The starting design is a nanobody that sits against a largely helical face of its target, a PIN domain-containing protein, using its framework as well as all three CDR loops. All structures and effects on binding described here are computed predictions, not laboratory measurements.

Target sequence: MNWFVDTSALVKLYHQEIGTNNFVNSLHQQDNLVITITDISIIECHSALMKRVRIGEMSLKNVREALTLFEQEIEKFHLVEVDVFAKEFAKHLLNKIAHQRNLATLDAMQLATAILSHQTKTIDYFVACDNRLLNFAKQYFKTFNPEIESI

Starting design: QVQLQESGGGLVQAGGSLRLSCAVSGSITSPLIAGWYRQAPGKQREFVASISSDGRTEYRDSVKGRFTISRDNAKNTVYLQMNSLKPEDTAVYYCNAILNDSEHQDEFYLYWGQGTQVTVSS

Predicted starting complex, target first:
Amino acid sequence: MNWFVDTSALVKLYHQEIGTNNFVNSLHQQDNLVITITDISIIECHSALMKRVRIGEMSLKNVREALTLFEQEIEKFHLVEVDVFAKEFAKHLLNKIAHQRNLATLDAMQLATAILSHQTKTIDYFVACDNRLLNFAKQYFKTFNPEIESI
Amino acid sequence: QVQLQESGGGLVQAGGSLRLSCAVSGSITSPLIAGWYRQAPGKQREFVASISSDGRTEYRDSVKGRFTISRDNAKNTVYLQMNSLKPEDTAVYYCNAILNDSEHQDEFYLYWGQGTQVTVSS
């Protein structure tokens, strides 16, 4: 079982919030689960957790502990690079949906990278908590939003 | 229906050249993007070169100046000219292409070839 995990879901492993319990429970029900993330997910996860300090949801001490754990766990993930081809494909994805104006640049890079990596290592679920991203991901993958469902 | 078939791989001495071809069949459109990746034993598949429908090319830094990607839309074929080959270029080379499905204009489909071996001896 291989899950491609977007940052919106990944952070739930390191900060108790909506969907954390569903995500953790669903993880524990899978045999031999591989979690796939991109190299930009590392930077995004740092940014997302530090935002929680700025908005008063976590202390700086707790974010430092969460980031230390995250950095130790990176070696457990299947890490894929956002390469030049993925960036070119992301531009075409954005151009195709420009009239909707609701897909962020980093989301397009994540989706393009997932599509590219799918043939090397089949992705069983695209896991995210942003419904706009999931609407595009459904064209290519089964999806899982831990904020609203369990699998 | 859509198939990508690589050809032109083989054994070559360091400093030599090879030209890889990727024939795209079963498609009603030309690729939006086509590219080449390579995978050496024990390594992840890595980007080599890409070419867009408008002719824009991109390259991995380690191959710039030595490799040239091109396309012939009339033959629906993508090429990789590889010059000044080095032993570290030894890998299975895969072509890929992104095609827009004319029946589902909001969908892009990614296709991969089966790969062709390139071996560069010292």
């Amino acid at each position: 079982m291989n899950w491609f995990v977007d940052t919106s879901a990944l952070v739930k492993l390191y900060h108790q919030e909506i969907g954390t319990n569903n995500f953790v429970n669903s993880l524990h029900q899978q045999d031999n689960l591989v979690i796939t993330i991109t190299d930009i997910s590392i930077i995004e996860c740092h940014s997302a957790l530090m935002k929680r300090v700025r908005i008063g949801e976590m202390s700086l001490k707790n974010v430092r502990e969460a980031l230390t754990l995250f950095e130790q766990e990176i070696e457990k993930f299947h890490l894929v690079e956002v390469d030049v081809f993925a960036k070119e494909f992301a531009k075409h994805l954005l151009n195709k949906i420009a009239h909707q104006r609701n897909l962020a640049t980093l989301d397009a890079m994540q989706l393009a990278t997932a599509i590219l990596s799918h043939q090397t290592k089949t992705i069983d679920y695209f896991v995210a908590c942003d419904n706009r991203l999931l609407n595009f991901a459904k064209q290519y993958f089964k999806t899982f939003n831990p904020e609203i469902e369990s699998i | 229906q859509v198939q990508l078939q690589e050809s032109g791989g083989g054994l070559v001495q360091a400093g030599g050249s090879l030209r890889l071809s990727c024939a795209v069949s079963g498609s009603i459109t030309s690729p939006l993007i086509a590219g080449w990746y390579r995978q050496a034993p024990g390594k992840q598949r890595e980007f080599v070169a890409s070419i867009s429908s408008d002719g824009r090319t991109e390259y991995r830094d380690s191959v710039k100046g030595r490799f040239t990607i091109s396309r012939d839309n009339a033959k629906n074929t993508v090429y990789l000219q590889m010059n000044s080959l080095k032993p570290e270029d030894t890998a299975v080379y895969y072509c890929n292409a992104i095609l827009n499905d004319s029946e589902h204009q909001d969908e892009f489909y990614l296709y991969w070839g089966q790969g062709t071996q390139v071996t560069v001896s010292s």

Residues are numbered sequentially along each chain, without an antibody scheme. The target's F85 lies at the centre, surrounded by the binder's I33, Y37, F47, S50, N96 and I98. CDR3 extends over target F89, H92, L93 and K96, while in CDR2, R56 lies near target K91 and E58 near target E88.

## Variant 1: I33L

The CDR1 edit I33L is superior to the starting design by the score and is carried forward. Both side chains rest against the target's F85, E88, F89 and H92. Leucine branches farther from the backbone and may fit more comfortably, but the contacts alone do not explain the gain.

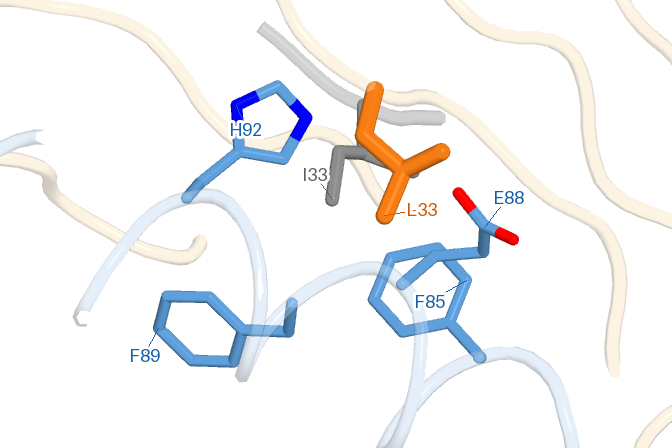
I33L, with the old side chain in gray, the new one in orange, and target F85, E88, F89 and H92 in blue. Only one of the repeated predictions is pictured each time, with dashes for its possible hydrogen bonds; the description keeps to bonds found in a majority of the models.

## Variant 2: L110Y

L110Y, in CDR3, is far inferior to the best design so far and is dropped. Leucine lies against target F85, I115 and L116, whereas tyrosine leaves the nanobody with no reliable predicted placement. This hydrophobic patch may lack room for a rigid ring with a polar tip.

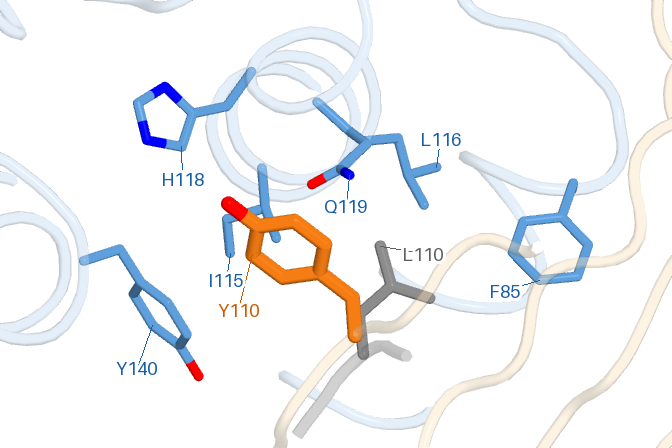
L110Y beside target F85, I115, L116 and Q119.

## Variant 3: L33W+G35V+D106Q

With L33W+G35V+D106Q, the design is far inferior by the score, and no edit is kept. Beforehand, L33 covers the target helix from F85 to H92, G35 grazes F85, and D106 makes a backbone hydrogen bond to target K96. Afterwards the docking is too uncertain to read. Two enlarged side chains may crowd F85, though no single edit can be blamed.

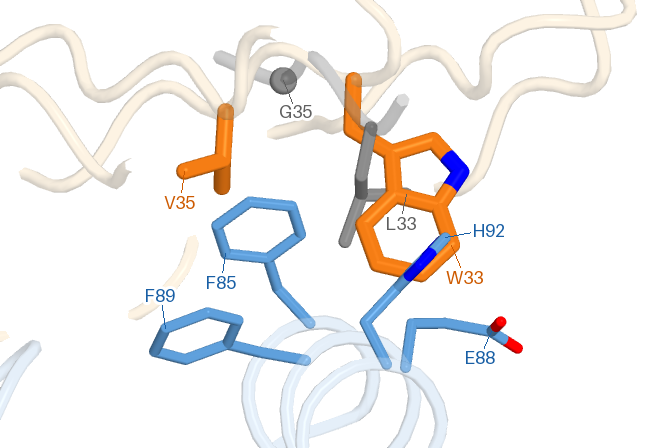
L33W+G35V with target F85, E88, F89 and H92.

## Variant 4: F108Y

F108Y scores about level with the best design so far, so phenylalanine stays. Either residue at this CDR3 position leans on target H92 and K96 and forms a backbone hydrogen bond to Y140. The hydroxyl finds no new partner, and the binder's W112 loses contact with target L116.

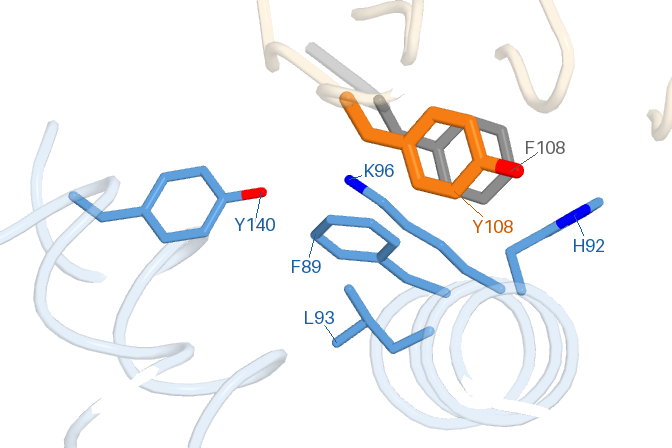
F108Y among target F89, H92, L93, K96 and Y140.

## Variant 5: L32V+I98P+L110A

L32V+I98P+L110A proves far inferior and is discarded. In the best design so far, L32 only brushes target H92, I98 covers F85 and F89, and L110 meets F85, I115 and L116. The variant yields no dependable complex. Proline removes a backbone hydrogen-bond donor and could distort the base of CDR3, but its effect is not isolated.

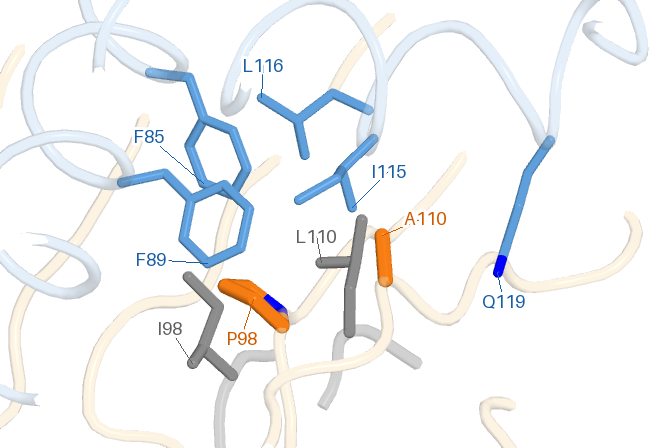
I98P+L110A near target F85, F89, I115 and L116.

## Variant 6: E58N

E58N is superior by the score and joins the design. The CDR2 glutamate touches target V84 but holds its negative charge close to target E88. Neutral asparagine keeps the V84 contact, so relief of repulsion is the likely benefit, even as the binder's S50 slips away from F85.

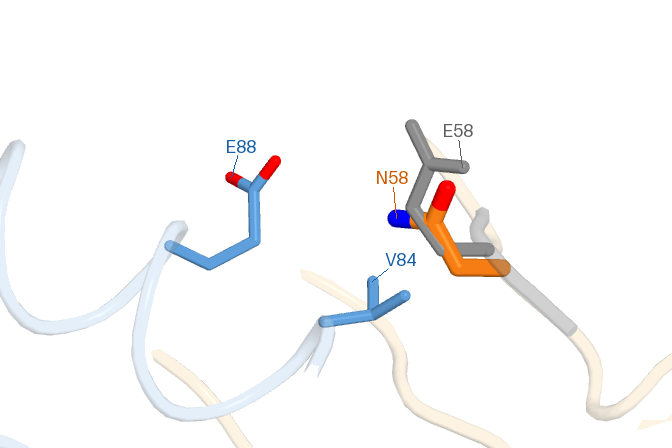
E58N next to target V84 and E88.

## Variant 7: L33S+S50I+R56Y

Combining L33S+S50I+R56Y gives a far inferior design, which is set aside. S33 hydrogen-bonds to target E88 and H92 but gives up leucine's contacts with F85 and F89. I50 gains contact with F85 and E88, while Y56 removes a positive charge near target K91 without finding a stable partner. Uncovering the aromatic rings at position 33 plausibly costs more than the hydrogen bonds repay, although the other edits may contribute.

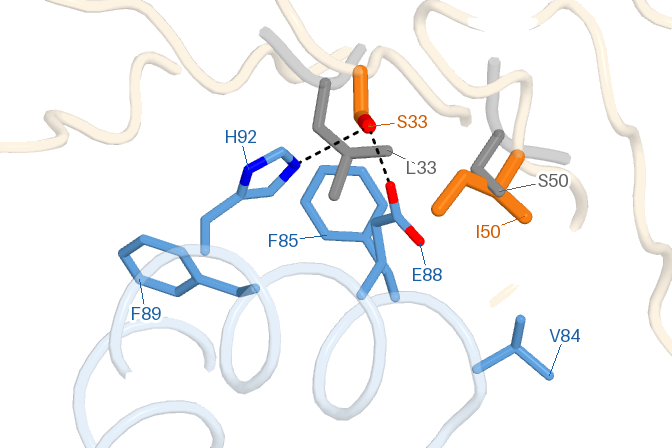
L33S+S50I with target V84, F85, E88, F89 and H92.

## Variant 8: I98F+F108K

The pair I98F+F108K is far inferior by the score and is not retained. Position 98 shifts from target F85 and F89 to F89 and H92. K108 holds none of phenylalanine's contacts with F89, H92, L93 and K96, and the binder's Q105 loses its backbone hydrogen bond to K96. A positive charge probably suits this largely nonpolar site beside a lysine poorly, though the larger ring at 98 may also displace the loop.

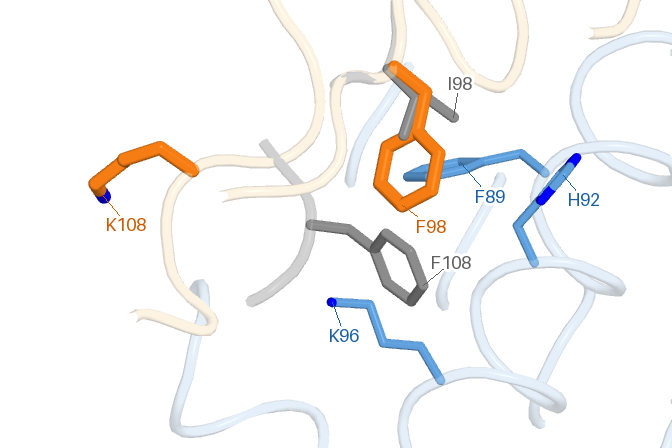
I98F+F108K near target F89, H92 and K96, with the old binder laid onto the new pose.

## Variant 9: L110A

On its own, L110A leaves the score essentially unchanged, and leucine remains. Alanine still reaches target I115 and L116 but not F85. Contacts elsewhere shift both ways: N58 gains a hydrogen bond to target E88, while F108 leaves H92. This tolerance suggests that the loss in variant 5 involves its other edits.

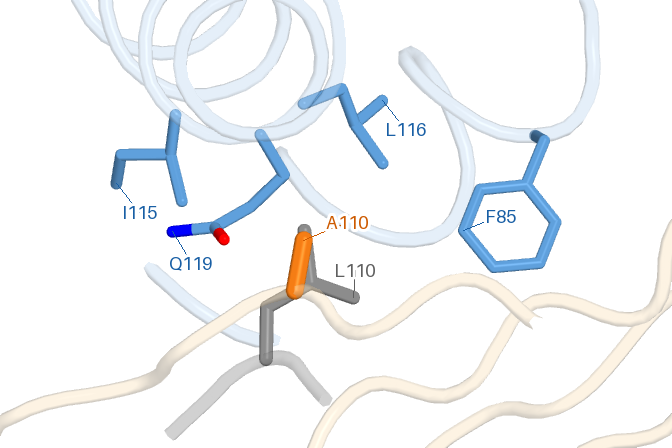
L110A beside target F85, I115, L116 and Q119.

## Variant 10: S50L+N96V+E103P

S50L+N96V+E103P is superior to the best design so far and replaces it. Where serine hardly reaches target F85, L50 lies against V84, F85 and E88. V96 keeps asparagine's contact with F85 using a nonpolar side chain, and position 103 has no lasting target contact before or after. A more hydrophobic enclosure for F85 is a reasonable explanation, though proline could also help by stiffening CDR3.

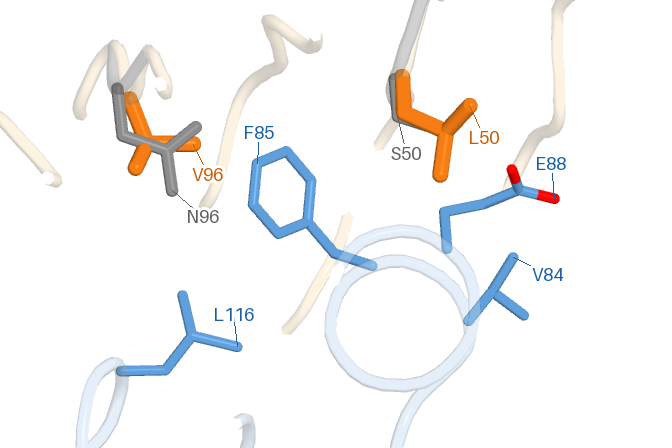
S50L+N96V with target V84, F85, E88 and L116.

## Variant 11: L33I

The reversion L33I comes out about even by the score, so L33 stays. Both isomers again touch target F85, E88, F89 and H92. Leucine's earlier advantage seems to depend on the surrounding residues, in a way these contacts do not reveal.

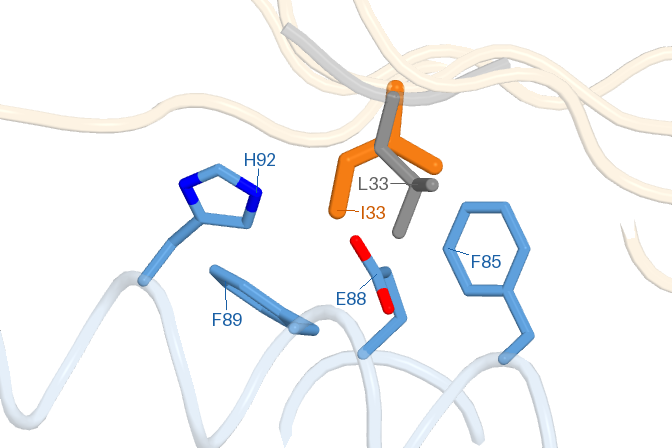
L33I against target F85, E88, F89 and H92.

## Variant 12: E107L+F108L

E107L+F108L makes the design superior by the score, and both edits are kept. Glutamate at 107 only skims target Q139 and Y140, whereas leucine settles against them. L108 preserves the contacts with F89, H92, L93 and K96 and the backbone hydrogen bond to Y140, so these need no aromatic ring. The added packing at 107 may explain the gain, but neither edit is tested alone.

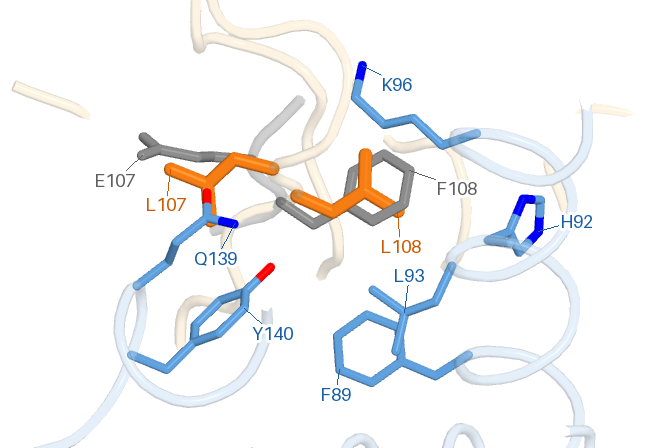
E107L+F108L among target F89, H92, L93, K96, Q139 and Y140.

## Variant 13: A34S

A34S is neither superior nor inferior and is not adopted. Alanine and serine make only glancing contact with target F85, so the hydroxyl appears to add little. A new contact between the binder's Y37 and target L116 brings no evident advantage.

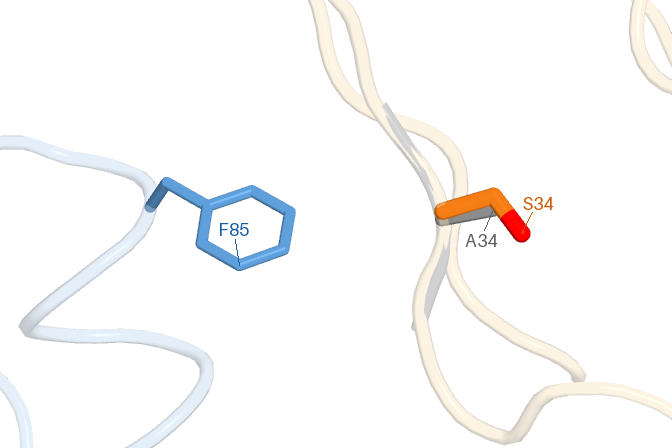
A34S near target F85.

## Variant 14: A34V+L50W+I98V

A34V+L50W+I98V roughly ties with the best design so far, which is retained. V34 remains marginal to target F85, and the smaller V98 still meets F85 and F89. W50 keeps leucine's partners and adds a hydrogen bond to the backbone of target V84. Position 50 thus appears to accept a large ring, at least in this combination.

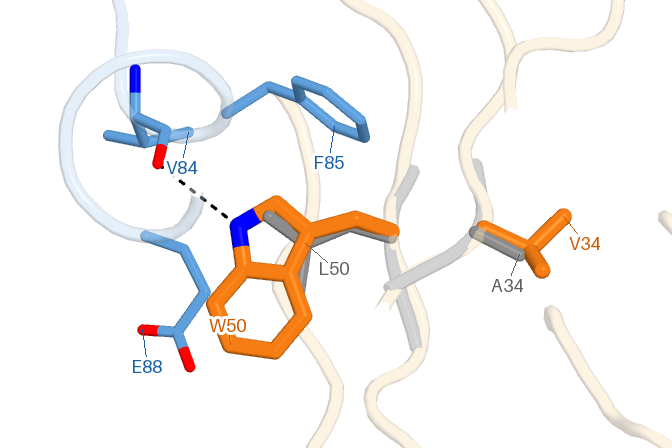
A34V+L50W with target V84, F85 and E88.

## Variant 15: R56K+Q105G+L110A

After R56K+Q105G+L110A the score is comparable, and the edits are left out. K56 loses arginine's salt bridge to target E88 but also its closeness to the positive K91, changes that may cancel. G105 retains the hydrogen bond to target K96, which uses the backbone. A110 keeps contact with L116 but loses F89 and I115, while the binder's Q44 and W112 gain hydrogen bonds to the target backbone.

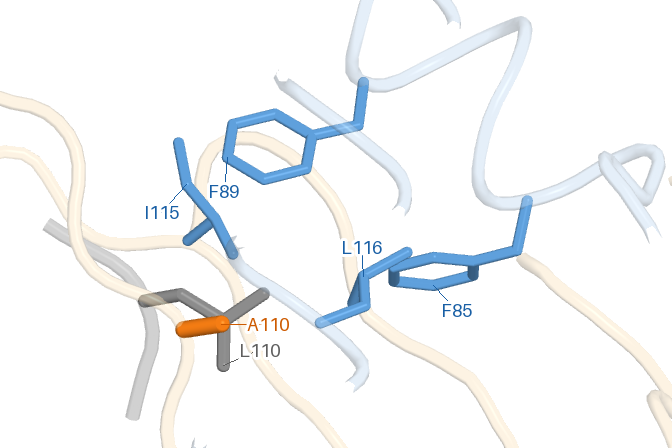
L110A with target F85, F89, I115 and L116.

## The final design

The best design overall is variant 12, which carries I33L+S50L+E58N+N96V+E103P+E107L+F108L. It is far superior to the start by the score, and its interface is predicted with confidence.

Final design: QVQLQESGGGLVQAGGSLRLSCAVSGSITSPLLAGWYRQAPGKQREFVALISSDGRTNYRDSVKGRFTISRDNAKNTVYLQMNSLKPEDTAVYYCVAILNDSPHQDLLYLYWGQGTQVTVSS

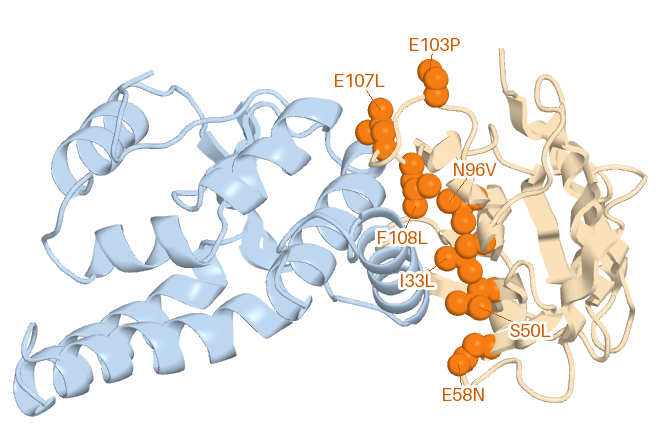
The whole final complex, with the target in pale blue, the binder in pale orange and side chains that differ from the start as orange spheres.

The predictions favor a hydrophobic enclosure around target F85 and F89: leucine or isoleucine at binder position 33, leucine or tryptophan at 50, and compact aliphatic residues at 96 and 98. The unedited framework residues Y37 and F47 complete it, with Y37 hydrogen-bonding to target D83. Near target E88, neutral asparagine at 58 is preferred to glutamate. In CDR3, the favored design has leucines at 107 and 108, spanning the target from Y140 to F89, and either leucine or alanine serves at 110.

The clearest choice to avoid is tyrosine at 110. Serine or tryptophan at 33, valine at 35, proline or phenylalanine at 98 and lysine at 108 are also suspect, although their large losses in predicted binding all come in combination with other edits.